# Tuning an antibody Fv against a bacterial monooxygenase

The target is an antibiotic biosynthesis monooxygenase from Acidimicrobiia, possibly one domain of it.

Target sequence: MAESIIVTGVIDIDPDQREAAIAATHTVMEATRAEDGCELYVFSADTADQGRFYVSEQWRDQAAMDAHMASPHLAAFMGAMGEFGVKSASLTKWTGATAEKLM

Starting Fv: VH: QVQLQESGPGLVKPSQTLSLTCSFSGFSLSTKDIGVGWIRQPSGKGLEWLAHIIYNGKTFYNPSLKSRLTISKDTSKNQVSLKITSVTAADTAVYFCARLKYYELLIEDWGQGTLVTVSS VL: DIQMTQSTSSLSASVGDRVTITCRASQDIMIYLSWYQQKPGKAVKLLIYYASRLQSGVPSRFSGSGSGTDYTLTISSLQQEDFATYFCLQMLFGRLTFGQGTKLEIK

This is the structural model for those sequences.
Amino acid sequence: MAESIIVTGVIDIDPDQREAAIAATHTVMEATRAEDGCELYVFSADTADQGRFYVSEQWRDQAAMDAHMASPHLAAFMGAMGEFGVKSASLTKWTGATAEKLM
Amino acid sequence: QVQLQESGPGLVKPSQTLSLTCSFSGFSLSTKDIGVGWIRQPSGKGLEWLAHIIYNGKTFYNPSLKSRLTISKDTSKNQVSLKITSVTAADTAVYFCARLKYYELLIEDWGQGTLVTVSS
Amino acid sequence: DIQMTQSTSSLSASVGDRVTITCRASQDIMIYLSWYQQKPGKAVKLLIYYASRLQSGVPSRFSGSGSGTDYTLTISSLQQEDFATYFCLQMLFGRLTFGQGTKLEIK
Repeated sequence: MAESIIVTGVIDIDPDQREAAIAATHTVMEATRAEDGCELYVFSADTADQGRFYVSEQWRDQAAMDAHMASPHLAAFMGAMGEFGVKSASLTKWTGATAEKLM
Repeated sequence: QVQLQESGPGLVKPSQTLSLTCSFSGFSLSTKDIGVGWIRQPSGKGLEWLAHIIYNGKTFYNPSLKSRLTISKDTSKNQVSLKITSVTAADTAVYFCARLKYYELLIEDWGQGTLVTVSS
Repeated sequence: DIQMTQSTSSLSASVGDRVTITCRASQDIMIYLSWYQQKPGKAVKLLIYYASRLQSGVPSRFSGSGSGTDYTLTISSLQQEDFATYFCLQMLFGRLTFGQGTKLEIK
């Protein structure tokens, strides 16, 4: 397995904006999953905390991630997050990991 | 040809309400991704964002000034207006109107600015 | 809120010099930083967006770089018409924050 780049994150928003945020995540997920080098891209809404979302990403290499960072659909999503009353966002990039499939 | 032009009173007395209007052409505020905002610059100082309104009517305000600001749009007239209540000398500045490519996270076009002086 | 800092308020240089202007964000803004040029009597002009992308119509002597919190604008060979104030902007989360500006003065 080639070494991939993993991104994990937590985003907190205004709970009243949960449904609008879910809709925006569908749009950015669809566009991002079509990118060359996108291996995983998913937002998950917390079932108990109405304003909390998790993100999981996997990218083939840094070049694929750099192209994603410059994409119009990611910029549009980052702009739309202002509409959701973002309280905090914490994303972590992990490099140098070796993958081992367990199932 | 995108153009934005600010108009305002020039001189406002302390405690009054400052009203500014941005008239624009070459684009429509009903276009997705588009916003119009207000930025000011006191003499010899940096730029301070005040407020913006986007195509779907949502408004955004600088939190430090929010209680004093009201932004509104008239899409049919291609105008965006800003009111600032209870002005003081600290509100003396050049006021700019700007077209935001909101989902592109940039300002694409600026007006020339209009000077507003708050003085007795 | 995200604060943008341009630590140099003014900078003197000669025509032909390579000039570098810096901007620091108080937290990671990934690459979502833009650079603007302000000249007296002219509309403010977008130069660079997404940290390094050159806006159409901007001379190629302008370039940008950076990611995370640290960003630079470079003019590779200063021209007479480059006398201006330069500032950076971030717009994440619906709030706009500008750097204080760097005034570039030609000797």

Residues are numbered sequentially along each chain, rather than by an antibody scheme. Binder residues carry VH or VL, and those without a chain label belong to the target. All structures and effects came from comparing computer predictions, and none was measured.

The site was a largely helical stretch from M69 to E83, plus V86 in a loop and A89 in a strand. VL initially covered methionines and alanines, while VH gathered around G79 and the acidic E83. Each round mutated the current lead, the best design up to that point.

## The helical surface and E83

Round 1 tried VL Y32F, and the predicted grip on the target was about as tight as before. This CDR-L1 tyrosine had hydrogen-bonded to the M69 backbone and rested against A75 and M78. Phenylalanine, lacking the hydroxyl, lost that bond and lay against L74 and A75, so the bond appeared dispensable. The starting design remained the lead.

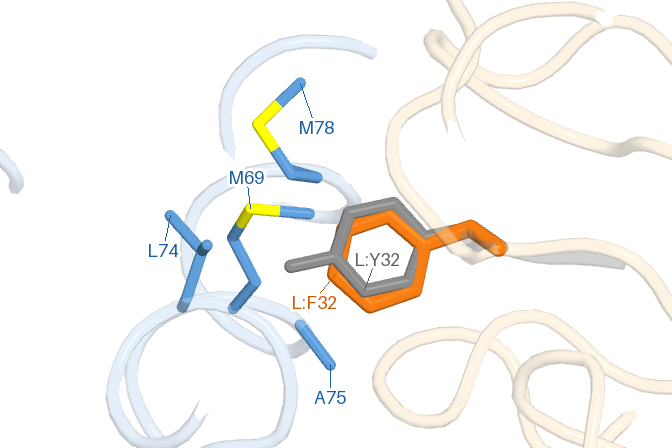
VL Y32F near target M69, L74, A75 and M78, with the old side chain gray, the new one orange and target residues blue. These views use one predicted model apiece and draw its polar contacts as dashes; some don't hold up in repeat predictions, and the text doesn't count them.

In round 2, VH I54K left the modelled complex about as stable as before. In CDR-H2, lysine kept the isoleucine's contact with E83 and added a salt bridge. However, VH Y102 and VH Y103 both lost hold of G79, which may have cancelled the gain. The lead was unchanged.

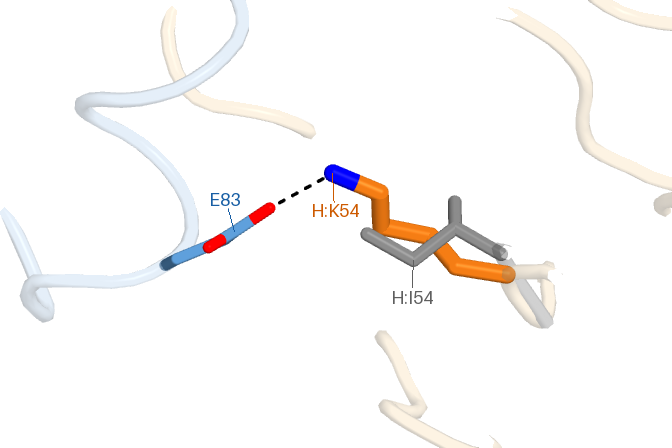
VH I54K beside target E83.

## The light chain and the methionine patch

Round 3 brought VL F93M, and the predicted interaction suffered badly. The CDR-L3 phenylalanine had lain against M78, M81 and V86, whereas the variant could not be placed reliably on the target. Methionine is also hydrophobic, but a flexible chain may be a poor substitute for a flat, rigid ring. It was dropped.

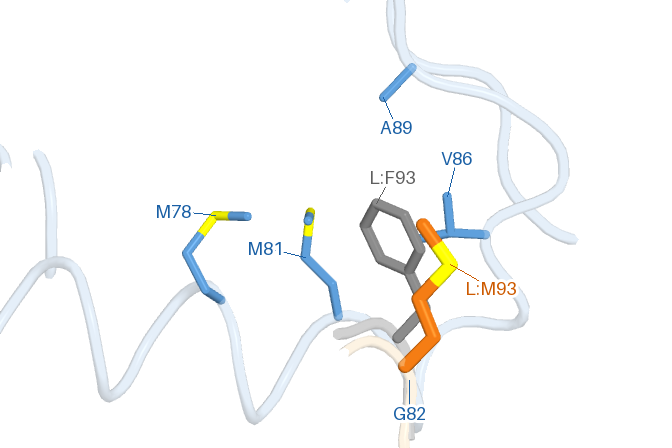
VL F93M among target M78, M81 and V86.

Round 4 tested VL Y32I. Predicted affinity worsened sharply, and the mutation was discarded. No dependable binding geometry replaced the tyrosine's contacts with M69, A75 and M78. Since phenylalanine had been tolerated, the aromatic ring seemed to be what mattered.

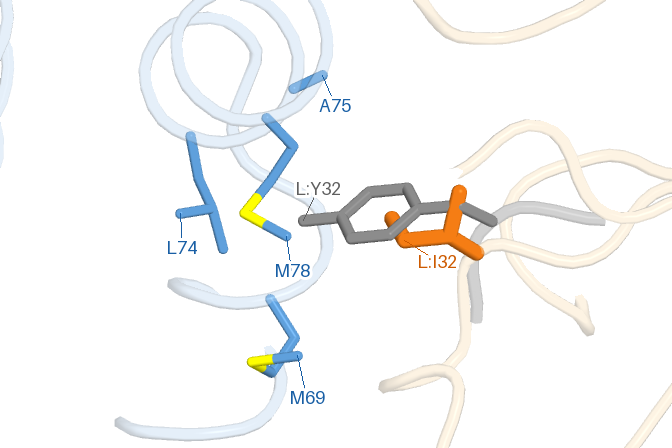
VL Y32I near target M69, A75 and M78.

Round 5's variant, VH L105V + VL F93W, had an estimated affinity far below the current lead's and was set aside. It shortened a CDR-H3 leucine touching M78 and enlarged the ring beside M81 and V86. The resulting arrangement was uncertain, and neither mutation could be blamed individually.

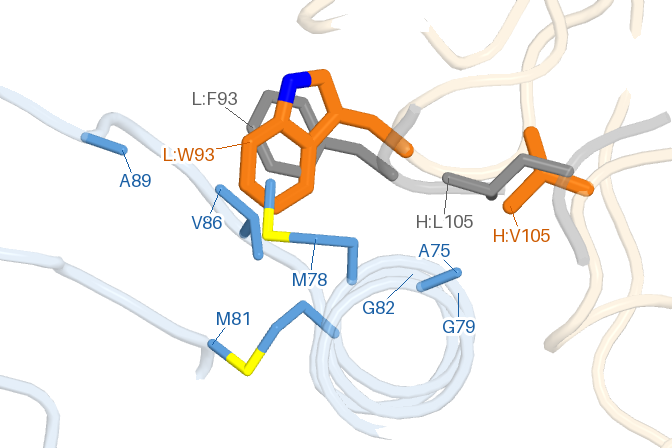
VH L105V + VL F93W around target M78, M81 and V86.

Round 6 paired VH L105F + VL Y32L, and the predicted grip loosened. Both original residues had touched M78, but their replacements could not be positioned with confidence. Losing the VL Y32 ring echoed round 4, although the bulkier VH residue may also have contributed. Neither was kept.

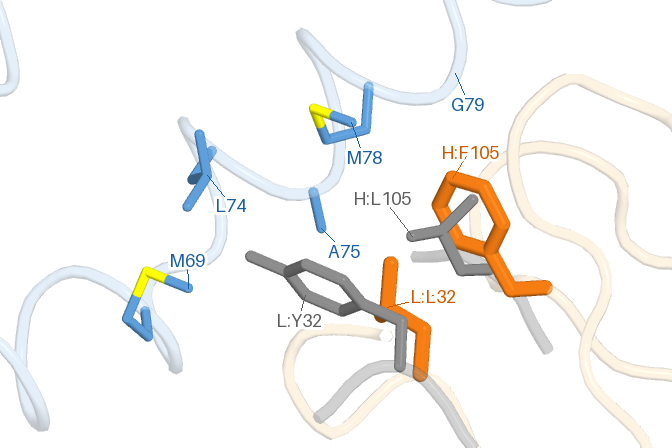
VH L105F + VL Y32L near target M69, A75, M78 and G79.

With VL I31Y in round 7, the modelled complex weakened greatly, so the lead stood. The CDR-L1 isoleucine had sat against M69 and A70. Tyrosine may have been too large there, though the model offered no trustworthy structure to confirm it.

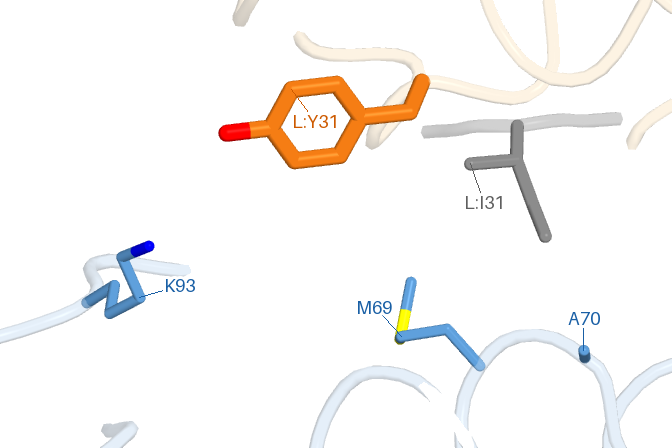
VL I31Y beside target M69 and A70.

Round 8 introduced VL Y50H, and the predicted interaction benefited. The CDR-L2 tyrosine had pressed on A75, which the smaller histidine only grazed. The contacts did not explain the gain, but this variant became the current lead.

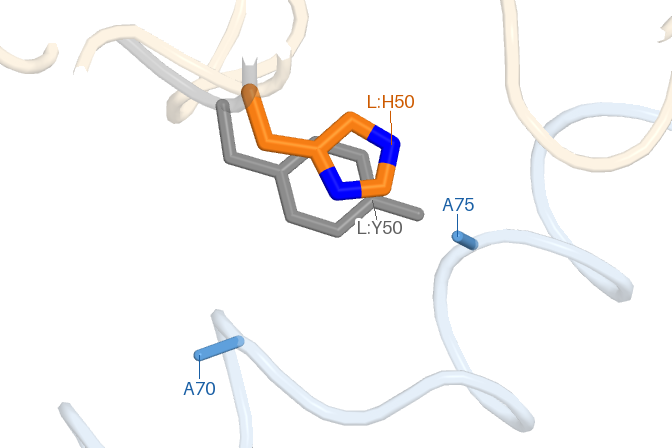
VL Y50H near target A70 and A75.

## The CDR3 loops and their neighbours

Round 9 combined VH Y102R + VL M30L. Predicted affinity improved greatly, and both were carried forward. In CDR-H3, tyrosine had touched G79 and hydrogen-bonded to its backbone; arginine instead lay against E83 and formed a salt bridge. In CDR-L1, leucine kept the methionine's contact with M69 but not M78. Charge pairing is an attractive explanation, but neither mutation was tested alone.

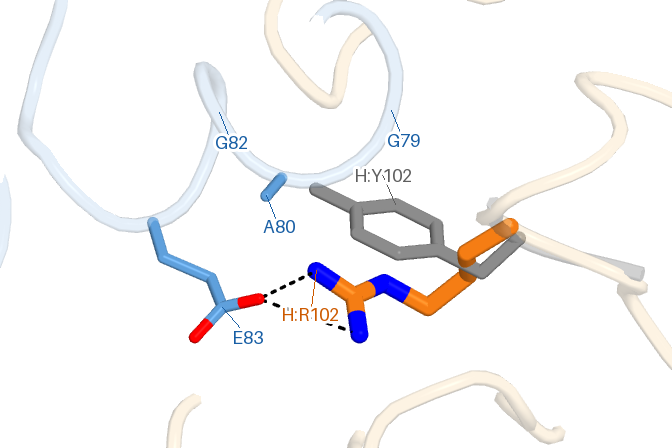
VH Y102R near target G79 and E83.

In round 10, VL G94N gave an estimated affinity below the current lead's and was not kept. The CDR-L3 glycine had only brushed G82, whereas asparagine hydrogen-bonded to the G79 backbone. Meanwhile, VH F60 lost contact with G82 and VH Y103 lost its hydrogen bond to E83. The new bond apparently cost more than it supplied.

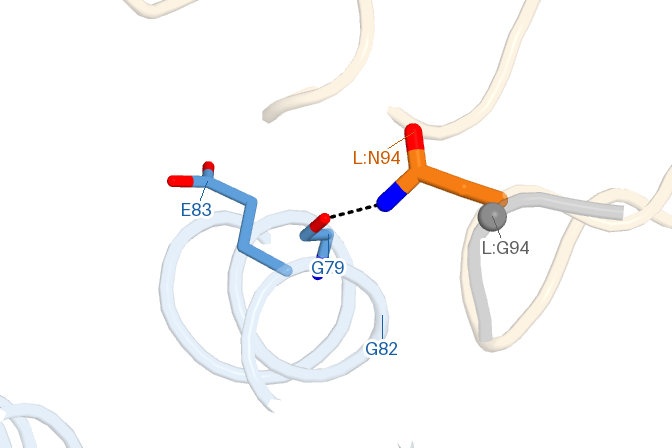
VL G94N near target G79, G82 and E83.

Round 11 tried VL F93Y, whose predicted grip was about the same, leaving the lead unchanged. Tyrosine covered M81 and V86 just as phenylalanine had. Set beside the methionine result, this suggested a preference for a six-membered aromatic ring, with room for a hydroxyl.

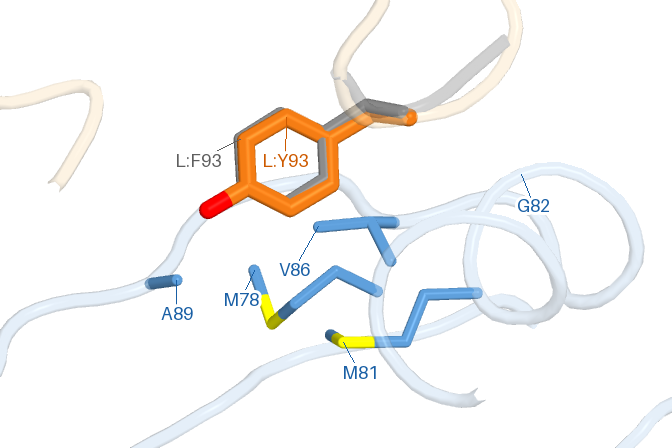
VL F93Y against target M81 and V86.

Under VH K58P + VL F93I in round 12, the modelled complex weakened severely, and the pair was dropped. The CDR-H2 lysine had touched E83, and the ring had covered M81 and V86; the variant had no reliable placement. Proline removes a charge and constrains the backbone, while isoleucine lacks a ring, so either could have been responsible.

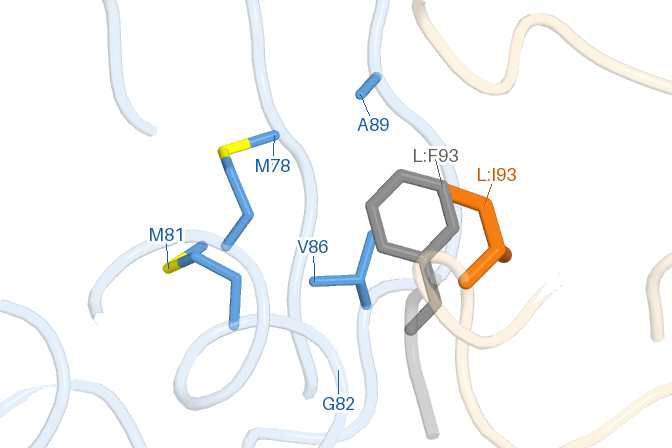
VL F93I near target M78, M81 and V86.

Round 13 tested VH K58R + VL L30I, and the predicted interaction was essentially unaffected. Arginine kept the E83 contact and added a hydrogen bond to its backbone, while isoleucine reached M78 as well as M69. VL Y32 gained a bond to the A75 backbone, but VL I31 lost M69. These conservative changes seemed merely to redistribute contacts, and the lead stayed.

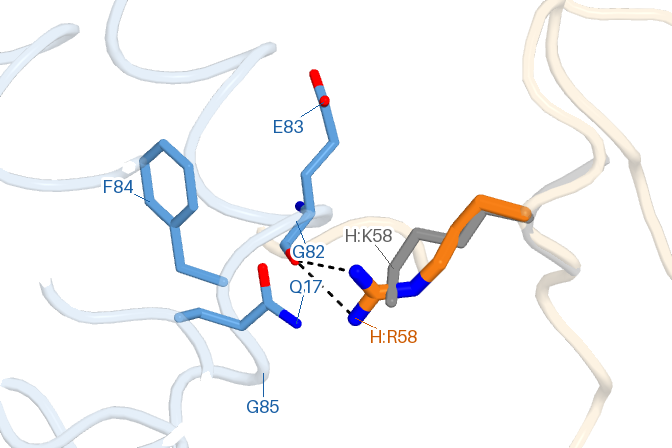
VH K58R near target G82, E83 and F84.

Round 14 tested VH L105F alone. Predicted affinity worsened sharply, and it was discarded. Leucine by then rested on G79; phenylalanine spread across A75, M78 and G79, and VL F93 also gained M78. Yet neighbouring VH Y103 lost its backbone-to-backbone hydrogen bond with A76, its contact with A80 and its bond to E83. The bulkier ring probably displaced a more valuable anchor.

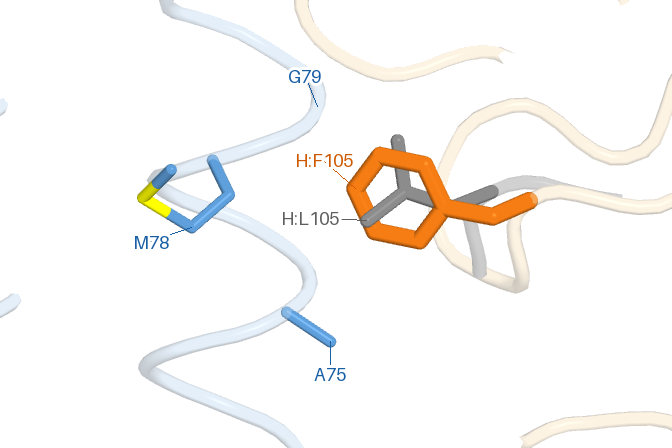
VH L105F against target A75, M78 and G79.

## The surface around G82

Round 15's VL G94D had an estimated affinity above the current lead's and replaced it. Aspartate settled against G82, which glycine had scarcely reached. VH R102 gained a hydrogen bond to the G79 backbone, while VH I54 lost E83. Unlike the similarly sized asparagine, aspartate preserved the VH F60 and VH Y103 contacts. Its negative charge may have helped orient the arginine.

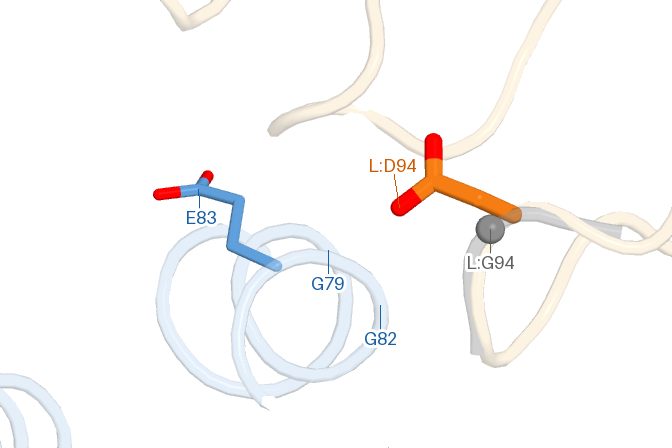
VL G94D near target G79, G82 and E83.

Round 16 made VH F60V, and the predicted grip loosened, so it was not adopted. The CDR-H2 phenylalanine had covered G82, but valine made no lasting target contact, and VH R102 lost its bond to G79. Glycine leaves its backbone exposed, and valine was probably too short to reach it.

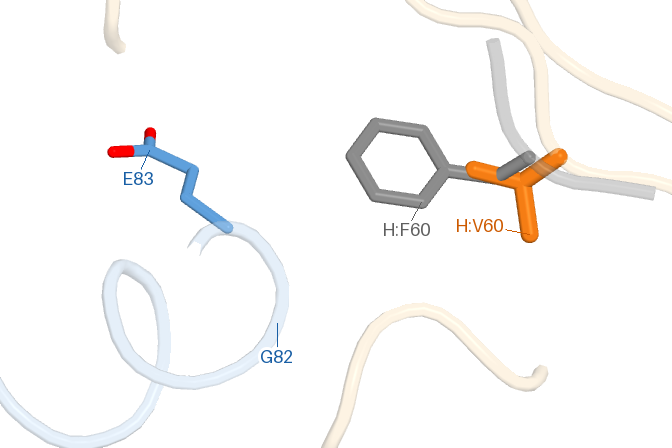
VH F60V near target G82 and E83.

## What this target wants

The best design overall came from round 15 and carried VH Y102R + VL M30L + VL Y50H + VL G94D. Its interface was modelled with confidence, and its predicted binding was far stronger than the starting design's.

Final Fv: VH: QVQLQESGPGLVKPSQTLSLTCSFSGFSLSTKDIGVGWIRQPSGKGLEWLAHIIYNGKTFYNPSLKSRLTISKDTSKNQVSLKITSVTAADTAVYFCARLKRYELLIEDWGQGTLVTVSS VL: DIQMTQSTSSLSASVGDRVTITCRASQDILIYLSWYQQKPGKAVKLLIYHASRLQSGVPSRFSGSGSGTDYTLTISSLQQEDFATYFCLQMLFDRLTFGQGTKLEIK

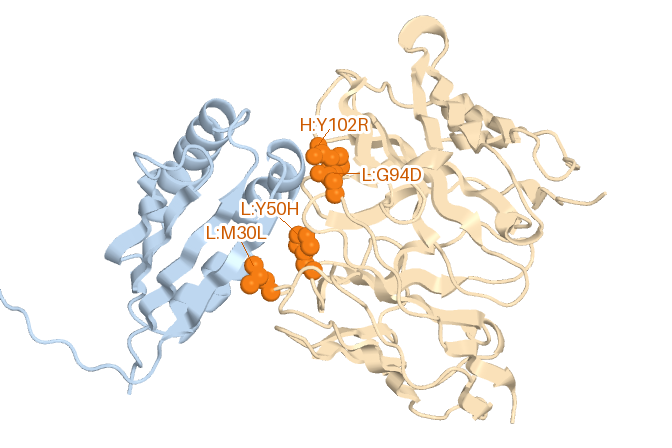
The final complex, with the target pale blue, the binder pale orange and side chains that differ from the start as orange spheres.

On the hydrophobic side, the predictions favor phenylalanine or tyrosine at VL 32, over A75, and at VL 93, over M81 and V86. Aliphatic residues at VL 30, 31 and 92 cover M69 and M78, and histidine is preferred to tyrosine at VL 50.

Toward E83, they favor keeping VH Y103 hydrogen-bonded to A76 and E83, with leucine at VH 105 and a positive residue at VH 58. Arginine at VH 102 supplies a salt bridge, though its benefit was seen only together with VL M30L. G82 is best covered by VH F60 and VL D94.

The predictions argue against removing the rings at VL 32, VL 93 or VH 60, and against bulky aromatics at VL 31 or VH 105. They also discourage new contacts that disturb VH Y103: an added hydrogen bond or salt bridge brought no predicted gain when that residue lost part of its hold.